Mutational analysis of a minibinder directed against ribosomal protein uL18

The target was the large ribosomal subunit protein uL18 from Helicobacter hepaticus.

Target sequence: MTDKVLKRKQLLKVKRKLRTRGKIFGRADKPRVSVFKSNKYFYAQAINDELGVTLASVDGKKLGLGNNKENAKQIANEFATSLKKAKITEVVFDRNGYLYHGVVAAFADTLRENGIKL

Starting binder sequence: DRLREDKIWLLRQLINFVATFGEHVDEEDTLDYIERLGRYYGMREAKEYAKEAVREYYRIRRERGMDAAIEALIEKLLSQ

Predicted starting complex, target first:
């Protein structure tokens, strides 16, 4: 699945360039970290908006971790590992309208503790 | 045109989201993701279009598998 998806995303890159319109915009060296908090789980991805690809991600449901502060710290540690493996040390944080407290704050603070600049 | 650009942007977000998390994320959470993006960025009409694309994605996924469903989203994007 992943290889086919990457091939399709590369085709999108060749055929079309996304225009920026004042949205928070991620690049390869400073990707956009987009968080999503469902009722039960927490997800995050680091996105290169020029190419429309995810460079790093963490899936709280795959990890079996519910959406709470303690689990957000562990999820952030896993995400930081993924970011470092991709040689990403600085990101633009996109809260998607979430307030900076609770689970989101715990996630972001833990990323900072791992040496990620955001 | 703004509506067309918003549709393109939301479809790219949808494709990226399901390609990344699709093994575990369900239709309800995927609809909620698109709803939140559309509300936050003020994309009311494009949001409804993208939510219908979510529903179509999950229908095709059930019938023909994830690869076919992602290919259908890519074709929808390219037709914009």

All complexes were modelled, and the binding outcomes drawn from them were predictions rather than measurements.

(1) The mutation F21L replaced Phe21 in helix 1 of the binder, whose ring lay across target residues Tyr43, Gln45, Ser57 and Asp59. For this variant, the predicted affinity declined sharply, and the starting binder remained the parent sequence. Leu21 reached Tyr43 and Asp59 but not Gln45 or Ser57, and binder His24 lost its hydrogen bond to Asp59. A branched aliphatic side chain probably covered these target strands less well than a flat ring.

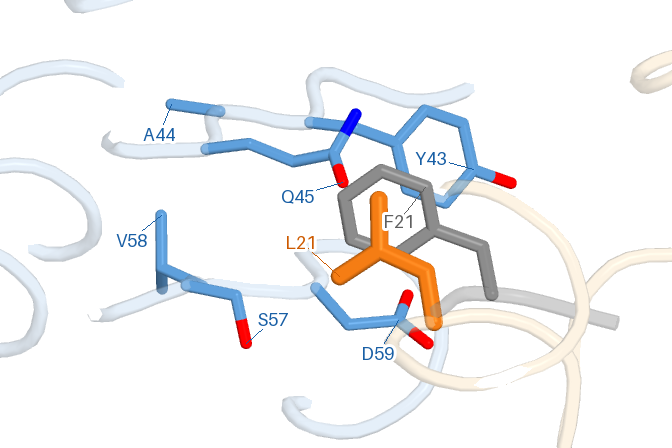
F21L, with the old side chain in gray, the new one in orange and target residues, including Tyr43, Gln45, Ser57 and Asp59, in blue. Throughout, dashed lines are the polar contacts of just the one model drawn; a bond that most other predictions lack is treated as absent in the text.

(2) R61K changed a helix 3 arginine that had no lasting contact with the target. This design was predicted to bind more strongly than the parent sequence, and the mutation was carried forward. Lys61 also stayed clear of the target. Elsewhere, binder Asn16 and Asp29 gained hydrogen bonds to the target's Gly52 backbone and Ser38, respectively, while others disappeared. The contacts did not explain the improvement.

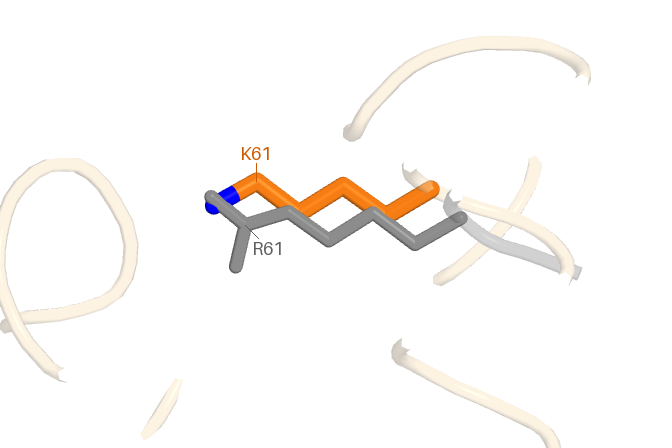
R61K, with no target residue near enough to be drawn.

(3) F21M was combined with Y41E. Binder Phe21 covered the target strands around Tyr43, while Tyr41 in helix 2 touched target Lys23 and hydrogen-bonded to Asp94. With both mutations, the modelled complex was much less stable, and neither was kept. Met21 missed target Ser57, Glu41 disengaged, and binder Tyr40 and Met43 also lost contacts. A carboxylate near Asp94 may have been repelled, although the two mutations' effects could not be separated.

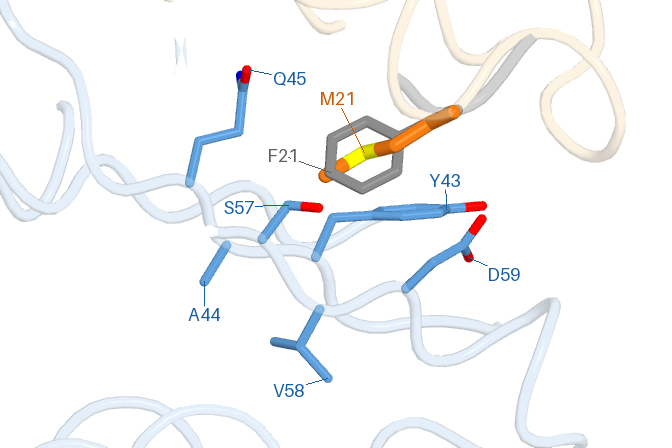
F21M near target Tyr43, Gln45, Ser57 and Asp59, with the old binder superposed on the new pose.

(4) F21I and H24T altered the same phenylalanine together with binder His24, which rested against target Lys61 and Lys62. There was reason to expect far weaker binding, and the parent sequence was retained. Thr24 formed a hydrogen bond to target Asp59, but Ile21 fell short of Ser57. The resemblance to F21L suggested that losing the ring was responsible, though H24T was not tested alone.

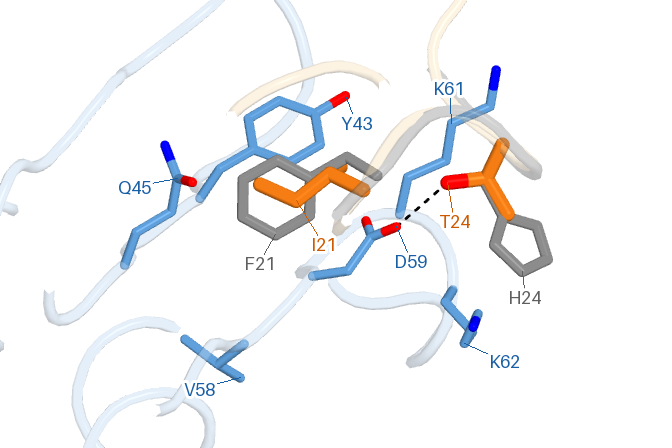
F21I and H24T near target Tyr43, Asp59, Lys61 and Lys62, with the old binder superposed.

(5) F17V shortened a helix 1 residue that lay against target Phe36. The computed affinity declined, and Phe17 was kept. Val17 still touched Phe36, but binder Asp32 no longer did, and binder Asp29 lost its hydrogen bond to target Ser38. Valine probably offered the target's ring less complementary surface than another ring had.

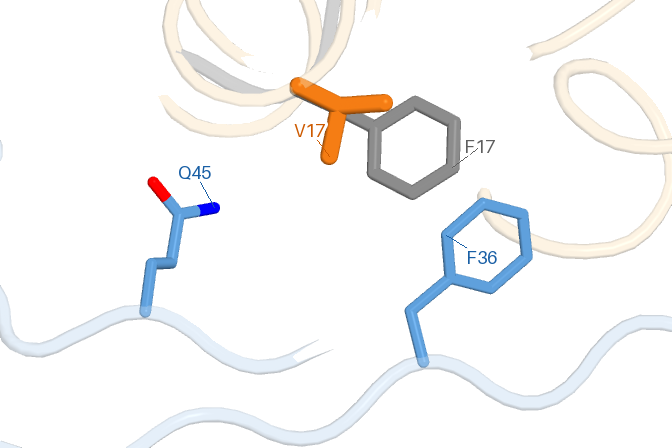
F17V beside target Phe36 and Gln45, with the old binder superposed.

(6) V25H replaced a binder loop valine that only grazed target Tyr43. The variant was predicted to be a weaker binder than the parent sequence and was set aside. His25 both contacted and hydrogen-bonded to Tyr43, but binder Asp29 separated from target Ser38. The new bond may not have repaid that loss and the cost of partly burying a polar ring.

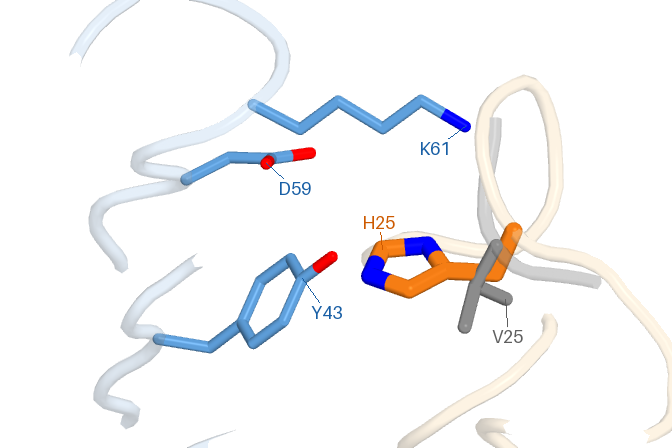
V25H near target Tyr43, Asp59 and Lys61, with the old binder superposed.

(7) W9E removed a helix 1 tryptophan that leaned on target Lys23. The resulting complex was predicted to be about as stable as before, and Trp9 stayed. Glu9 made only marginal contact with Lys23, with no salt bridge, while binder Asp29 gained a hydrogen bond to target Tyr43. In this pose, the indole apparently contributed little that could not be replaced.

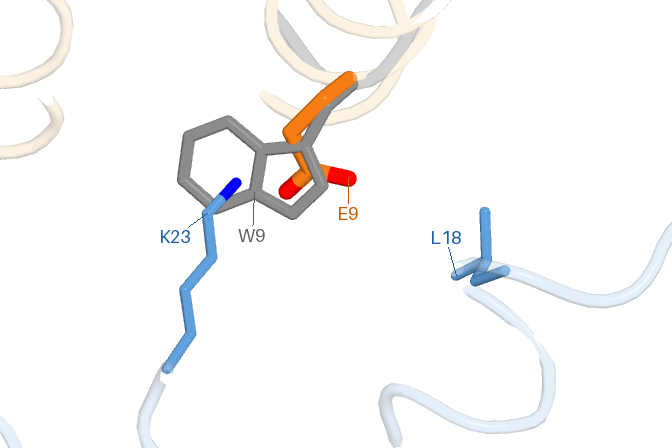
W9E beside target Leu18 and Lys23, with the old binder superposed.

(8) Y40R changed a helix 2 tyrosine lying against target loop residues Asn96 and Gly97. Binding was expected to be neither stronger nor weaker, and the mutation was not adopted. Arg40 still met Asn96 and formed a salt bridge with target Asp94, but binder Tyr41 lost its hydrogen bond to that aspartate. One polar interaction seemed to have been traded for another.

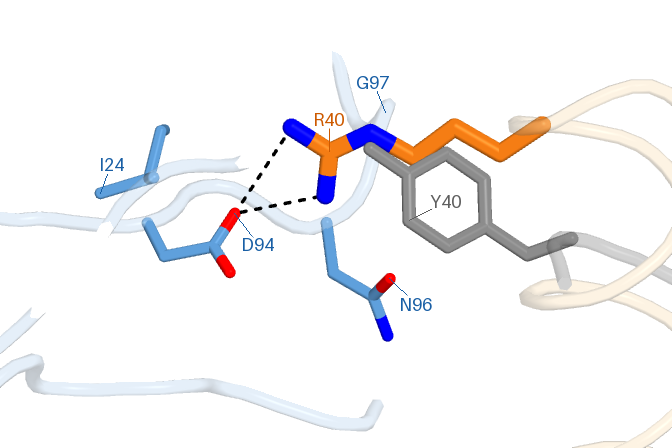
Y40R among target Ile24, Asp94, Asn96 and Gly97.

(9) H24S replaced the helix 1 histidine that touched target Lys61 and Lys62 and bonded to Lys61 through its backbone. The predicted affinity improved, and this design became the parent sequence. Ser24 preserved the backbone bond, contacted target Tyr43 and hydrogen-bonded to Asp59. Binder Glu23 gained a salt bridge with Lys62, and binder Val25 settled against Tyr43. A small hydroxyl side chain probably allowed a closer fit while satisfying the target's carboxylate. Thr24 had also bonded to Asp59, but F21I could have masked any benefit.

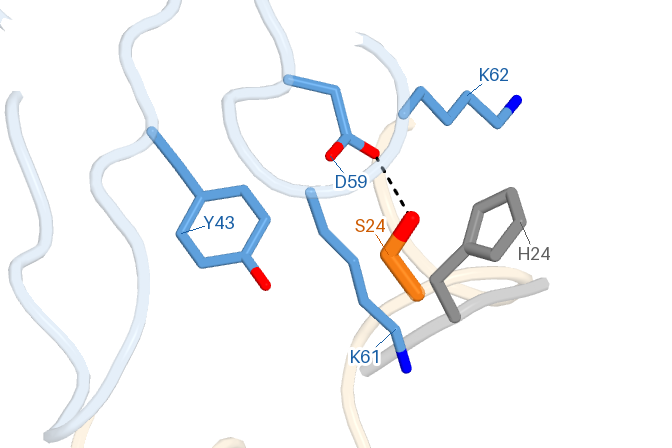
H24S among target Tyr43, Asp59, Lys61 and Lys62, with the old binder superposed.

(10) E23G removed the helix 1 glutamate now paired with target Lys62. In predicted binding, the variant was essentially no different from the parent sequence, which was retained. Gly23 made no persistent contact, suggesting that the salt bridge was worth little, as is common for ion pairs exposed to water.

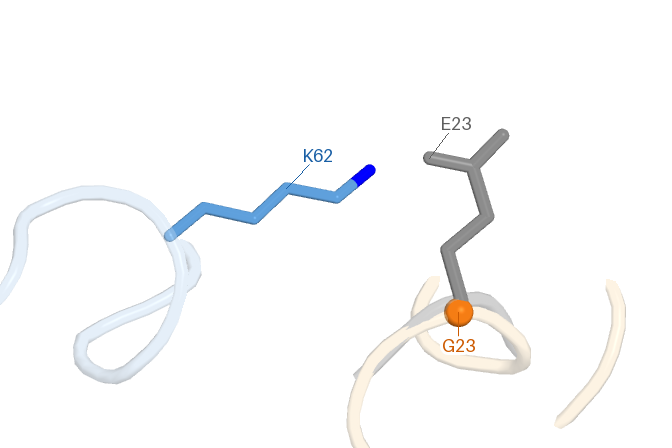
E23G beside target Lys62.

(11) F21K substituted lysine for the binder ring that now spanned target Tyr43, Ala44, Gln45, Ser57 and Asp59. The complex was computed to be much less stable, and the mutation was discarded. The binder could not be placed reliably, so its new contacts were uncertain. A flexible, charged side chain was presumably a poor substitute for a broad nonpolar face.

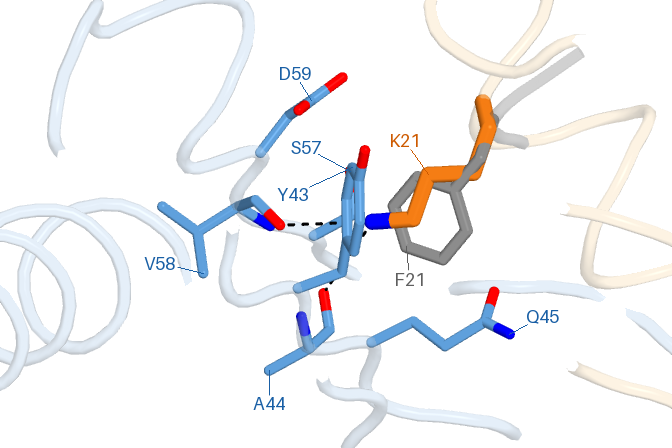
F21K with target residues including Tyr43, Gln45, Ser57 and Asp59.

(12) A53D introduced a charge at a helix 3 alanine that did not engage the target. The prediction gave no reason to expect stronger or weaker binding, and Ala53 was kept. Asp53 likewise lay outside the interface. A salt bridge between binder Glu5 and target Arg19 disappeared, apparently at little cost.

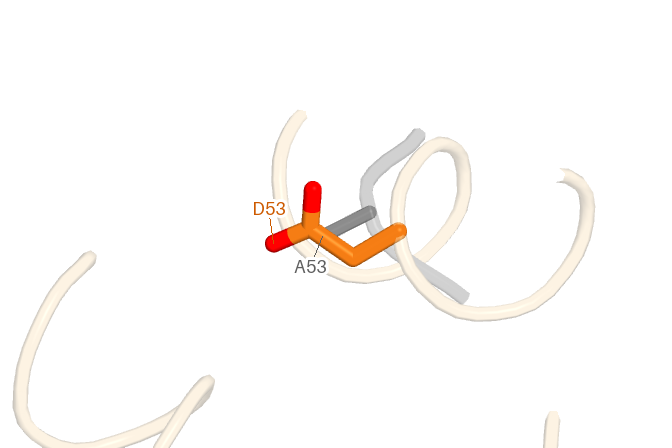
A53D, with no target residue within drawing distance.

(13) V25I enlarged the binder loop valine resting on target Tyr43. The modelled affinity held steady, and the parent sequence was unchanged. Ile25 maintained that contact, while binder Ser24 exchanged its packing against Tyr43 for a backbone hydrogen bond. The position seemed to accommodate an extra aliphatic carbon more readily than histidine's polar ring.

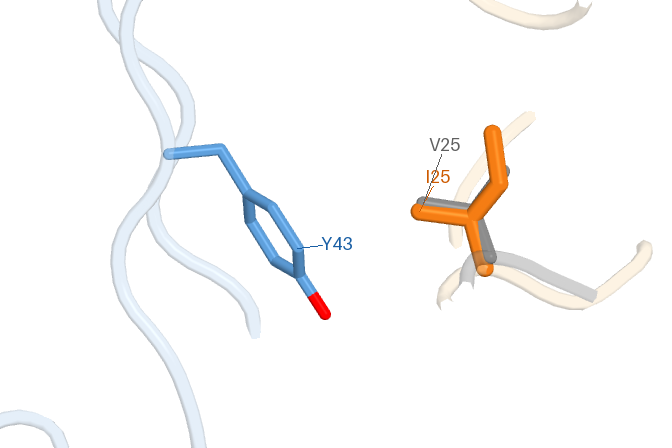
V25I beside target Tyr43.

(14) Y40F removed the hydroxyl from the helix 2 tyrosine next to target Asn96 and Gly97. This design was predicted to bind about as well as the parent sequence and was not carried forward. Phe40 made the same contacts, implying that the hydroxyl was dispensable in this pose.

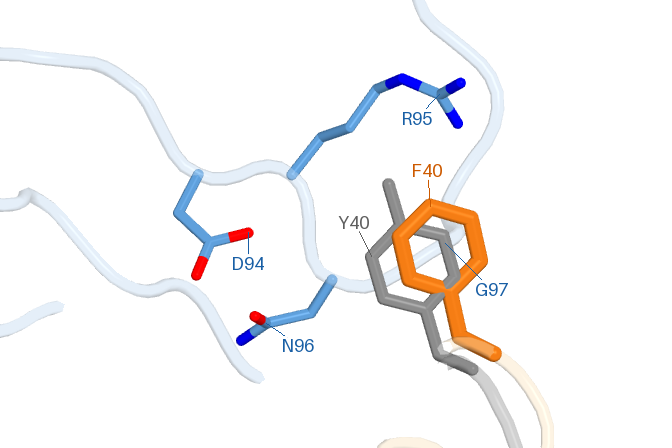
Y40F near target Asp94, Arg95, Asn96 and Gly97.

(15) R2E was paired with D67G. Binder Arg2, in the N-terminal loop, touched the like-charged target Arg21, and Asp67 in helix 4 formed a salt bridge with target Lys7. With both mutations, the predicted stability of the complex was much as before, and neither was adopted. The binder shifted, Glu2 formed a salt bridge with Arg21, and Gly67 left Lys7 behind. Gain and loss may have cancelled, but neither mutation was examined alone.

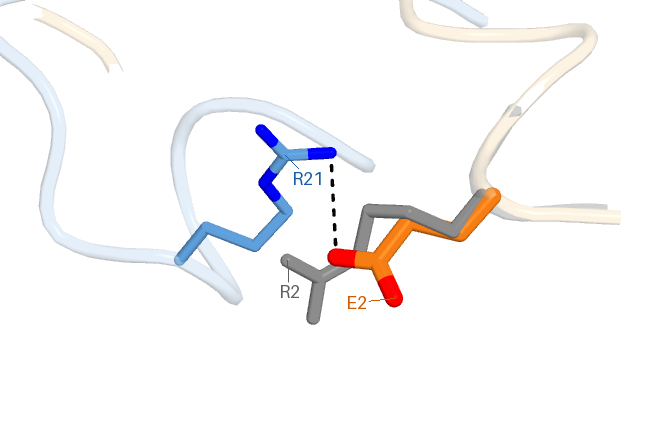
R2E beside target Arg21, with the old binder superposed.

(16) D32W placed tryptophan at a helix 2 aspartate that bordered target Phe36. Binding was expected to become neither stronger nor weaker, so Asp32 remained. Trp32 touched Phe36 without finding further partners, which suggested that extra aromatic surface offered little at this position.

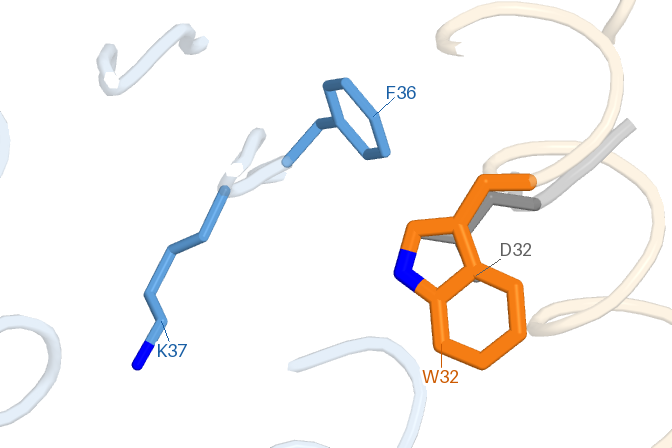
D32W beside target Phe36 and Lys37.

(17) R2W and I74R replaced binder Arg2, still against target Arg21, and Ile74 in helix 4, which touched target Gln10. For this variant, the predicted affinity improved, and both mutations entered the parent sequence. The binder moved on the target: Trp2 lay against target Lys17, and Arg74 had no regular partner. Binder Glu5 now met target Lys13 and Val14, and binder Asp6 formed a salt bridge with Lys17, while binder Trp9 and Met43 left target Lys23. Relief of charge repulsion and a better fit along this basic target helix were plausible causes, but neither mutation could be credited individually.

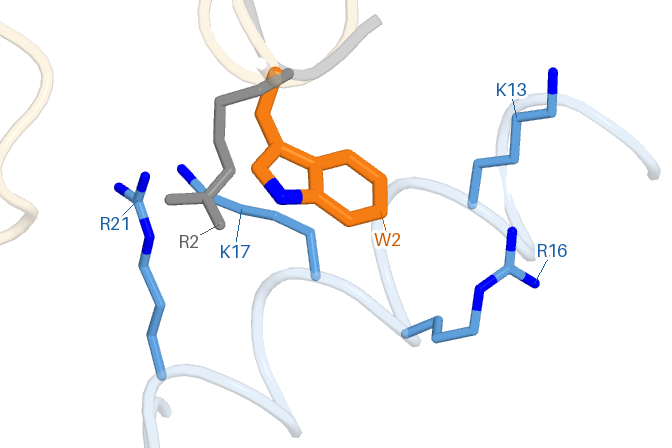
R2W near target Lys13, Arg16, Lys17 and Arg21, with the old binder superposed.

(18) F21K was combined with L77I. Binder Phe21 still covered the strands bearing target Tyr43 and Ser57, whereas Leu77 in helix 4 had no sustained contact. The design was predicted to be a far weaker binder than the parent sequence and was discarded. Lys21 retained only Tyr43, and Ile77 remained unengaged. Given the earlier result for F21K alone, the lysine was the likely cause.

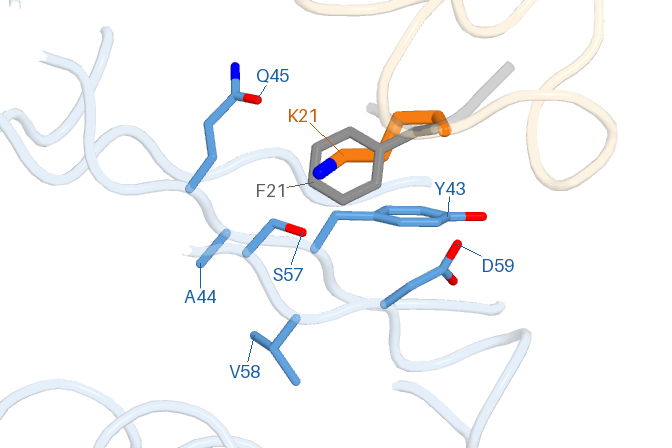
F21K among target Tyr43, Ala44, Gln45, Ser57 and Asp59.

(19) T20Q lengthened a helix 1 residue that hydrogen-bonded to target Thr54. The modelled complex was about as stable as before, and Thr20 was retained. Gln20 lay along target Thr54 and Ser57 and moved its hydrogen bond to Ser57, probably an even exchange.

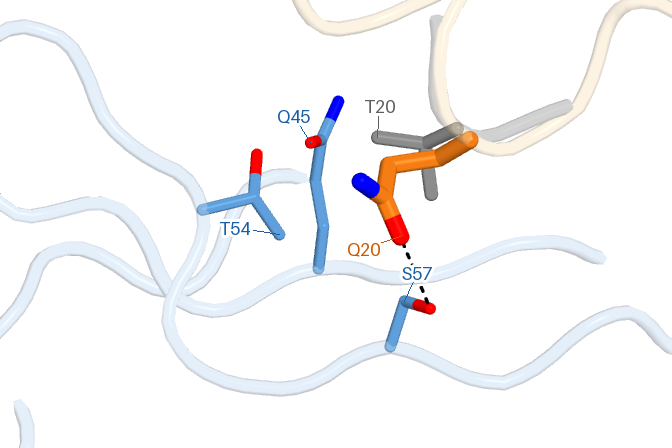
T20Q near target Gln45, Thr54 and Ser57.

The best binder overall was design 17, which carried R2W, H24S, R61K and I74R and was predicted to bind far more strongly than the starting sequence, with a confidently modelled interface.

Final binder sequence: DWLREDKIWLLRQLINFVATFGESVDEEDTLDYIERLGRYYGMREAKEYAKEAVREYYRIKRERGMDAAIEALREKLLSQ

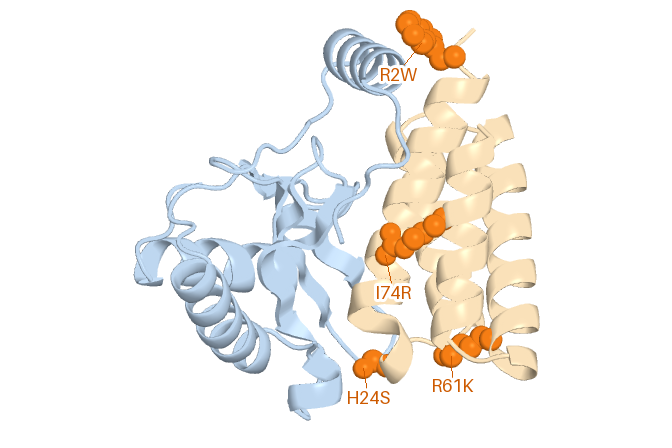
The final complex, with the target in pale blue, the binder in pale orange and side chains that differ from the start as orange spheres.

Above all, the predictions favored aromatic rings against the target's strands: binder Phe21 across Tyr43, Gln45, Ser57 and Asp59, and binder Phe17 against Phe36. Nearby, they favored a small hydrogen-bonding serine at binder position 24, facing target Asp59, and valine or isoleucine at position 25, facing target Tyr43. Binder Tyr41 engaged target Lys23 and Asp94, although its contribution was never isolated. Binder Trp2 and Arg74 were favored as a pair, with helix 1 presenting acidic residues to the target's basic helix, and binder Lys61 was favored for no evident structural reason.

Binder positions 9, 20, 23, 32, 40 and 53 tolerated the substitutions tried, though Trp9 and Tyr40 gained contacts in the final pose and might be less permissive there. The predictions argued against aliphatic or charged replacements for Phe21, valine at position 17 and histidine at position 25. An added salt bridge or hydrogen bond was not by itself a reliable sign of stronger predicted binding.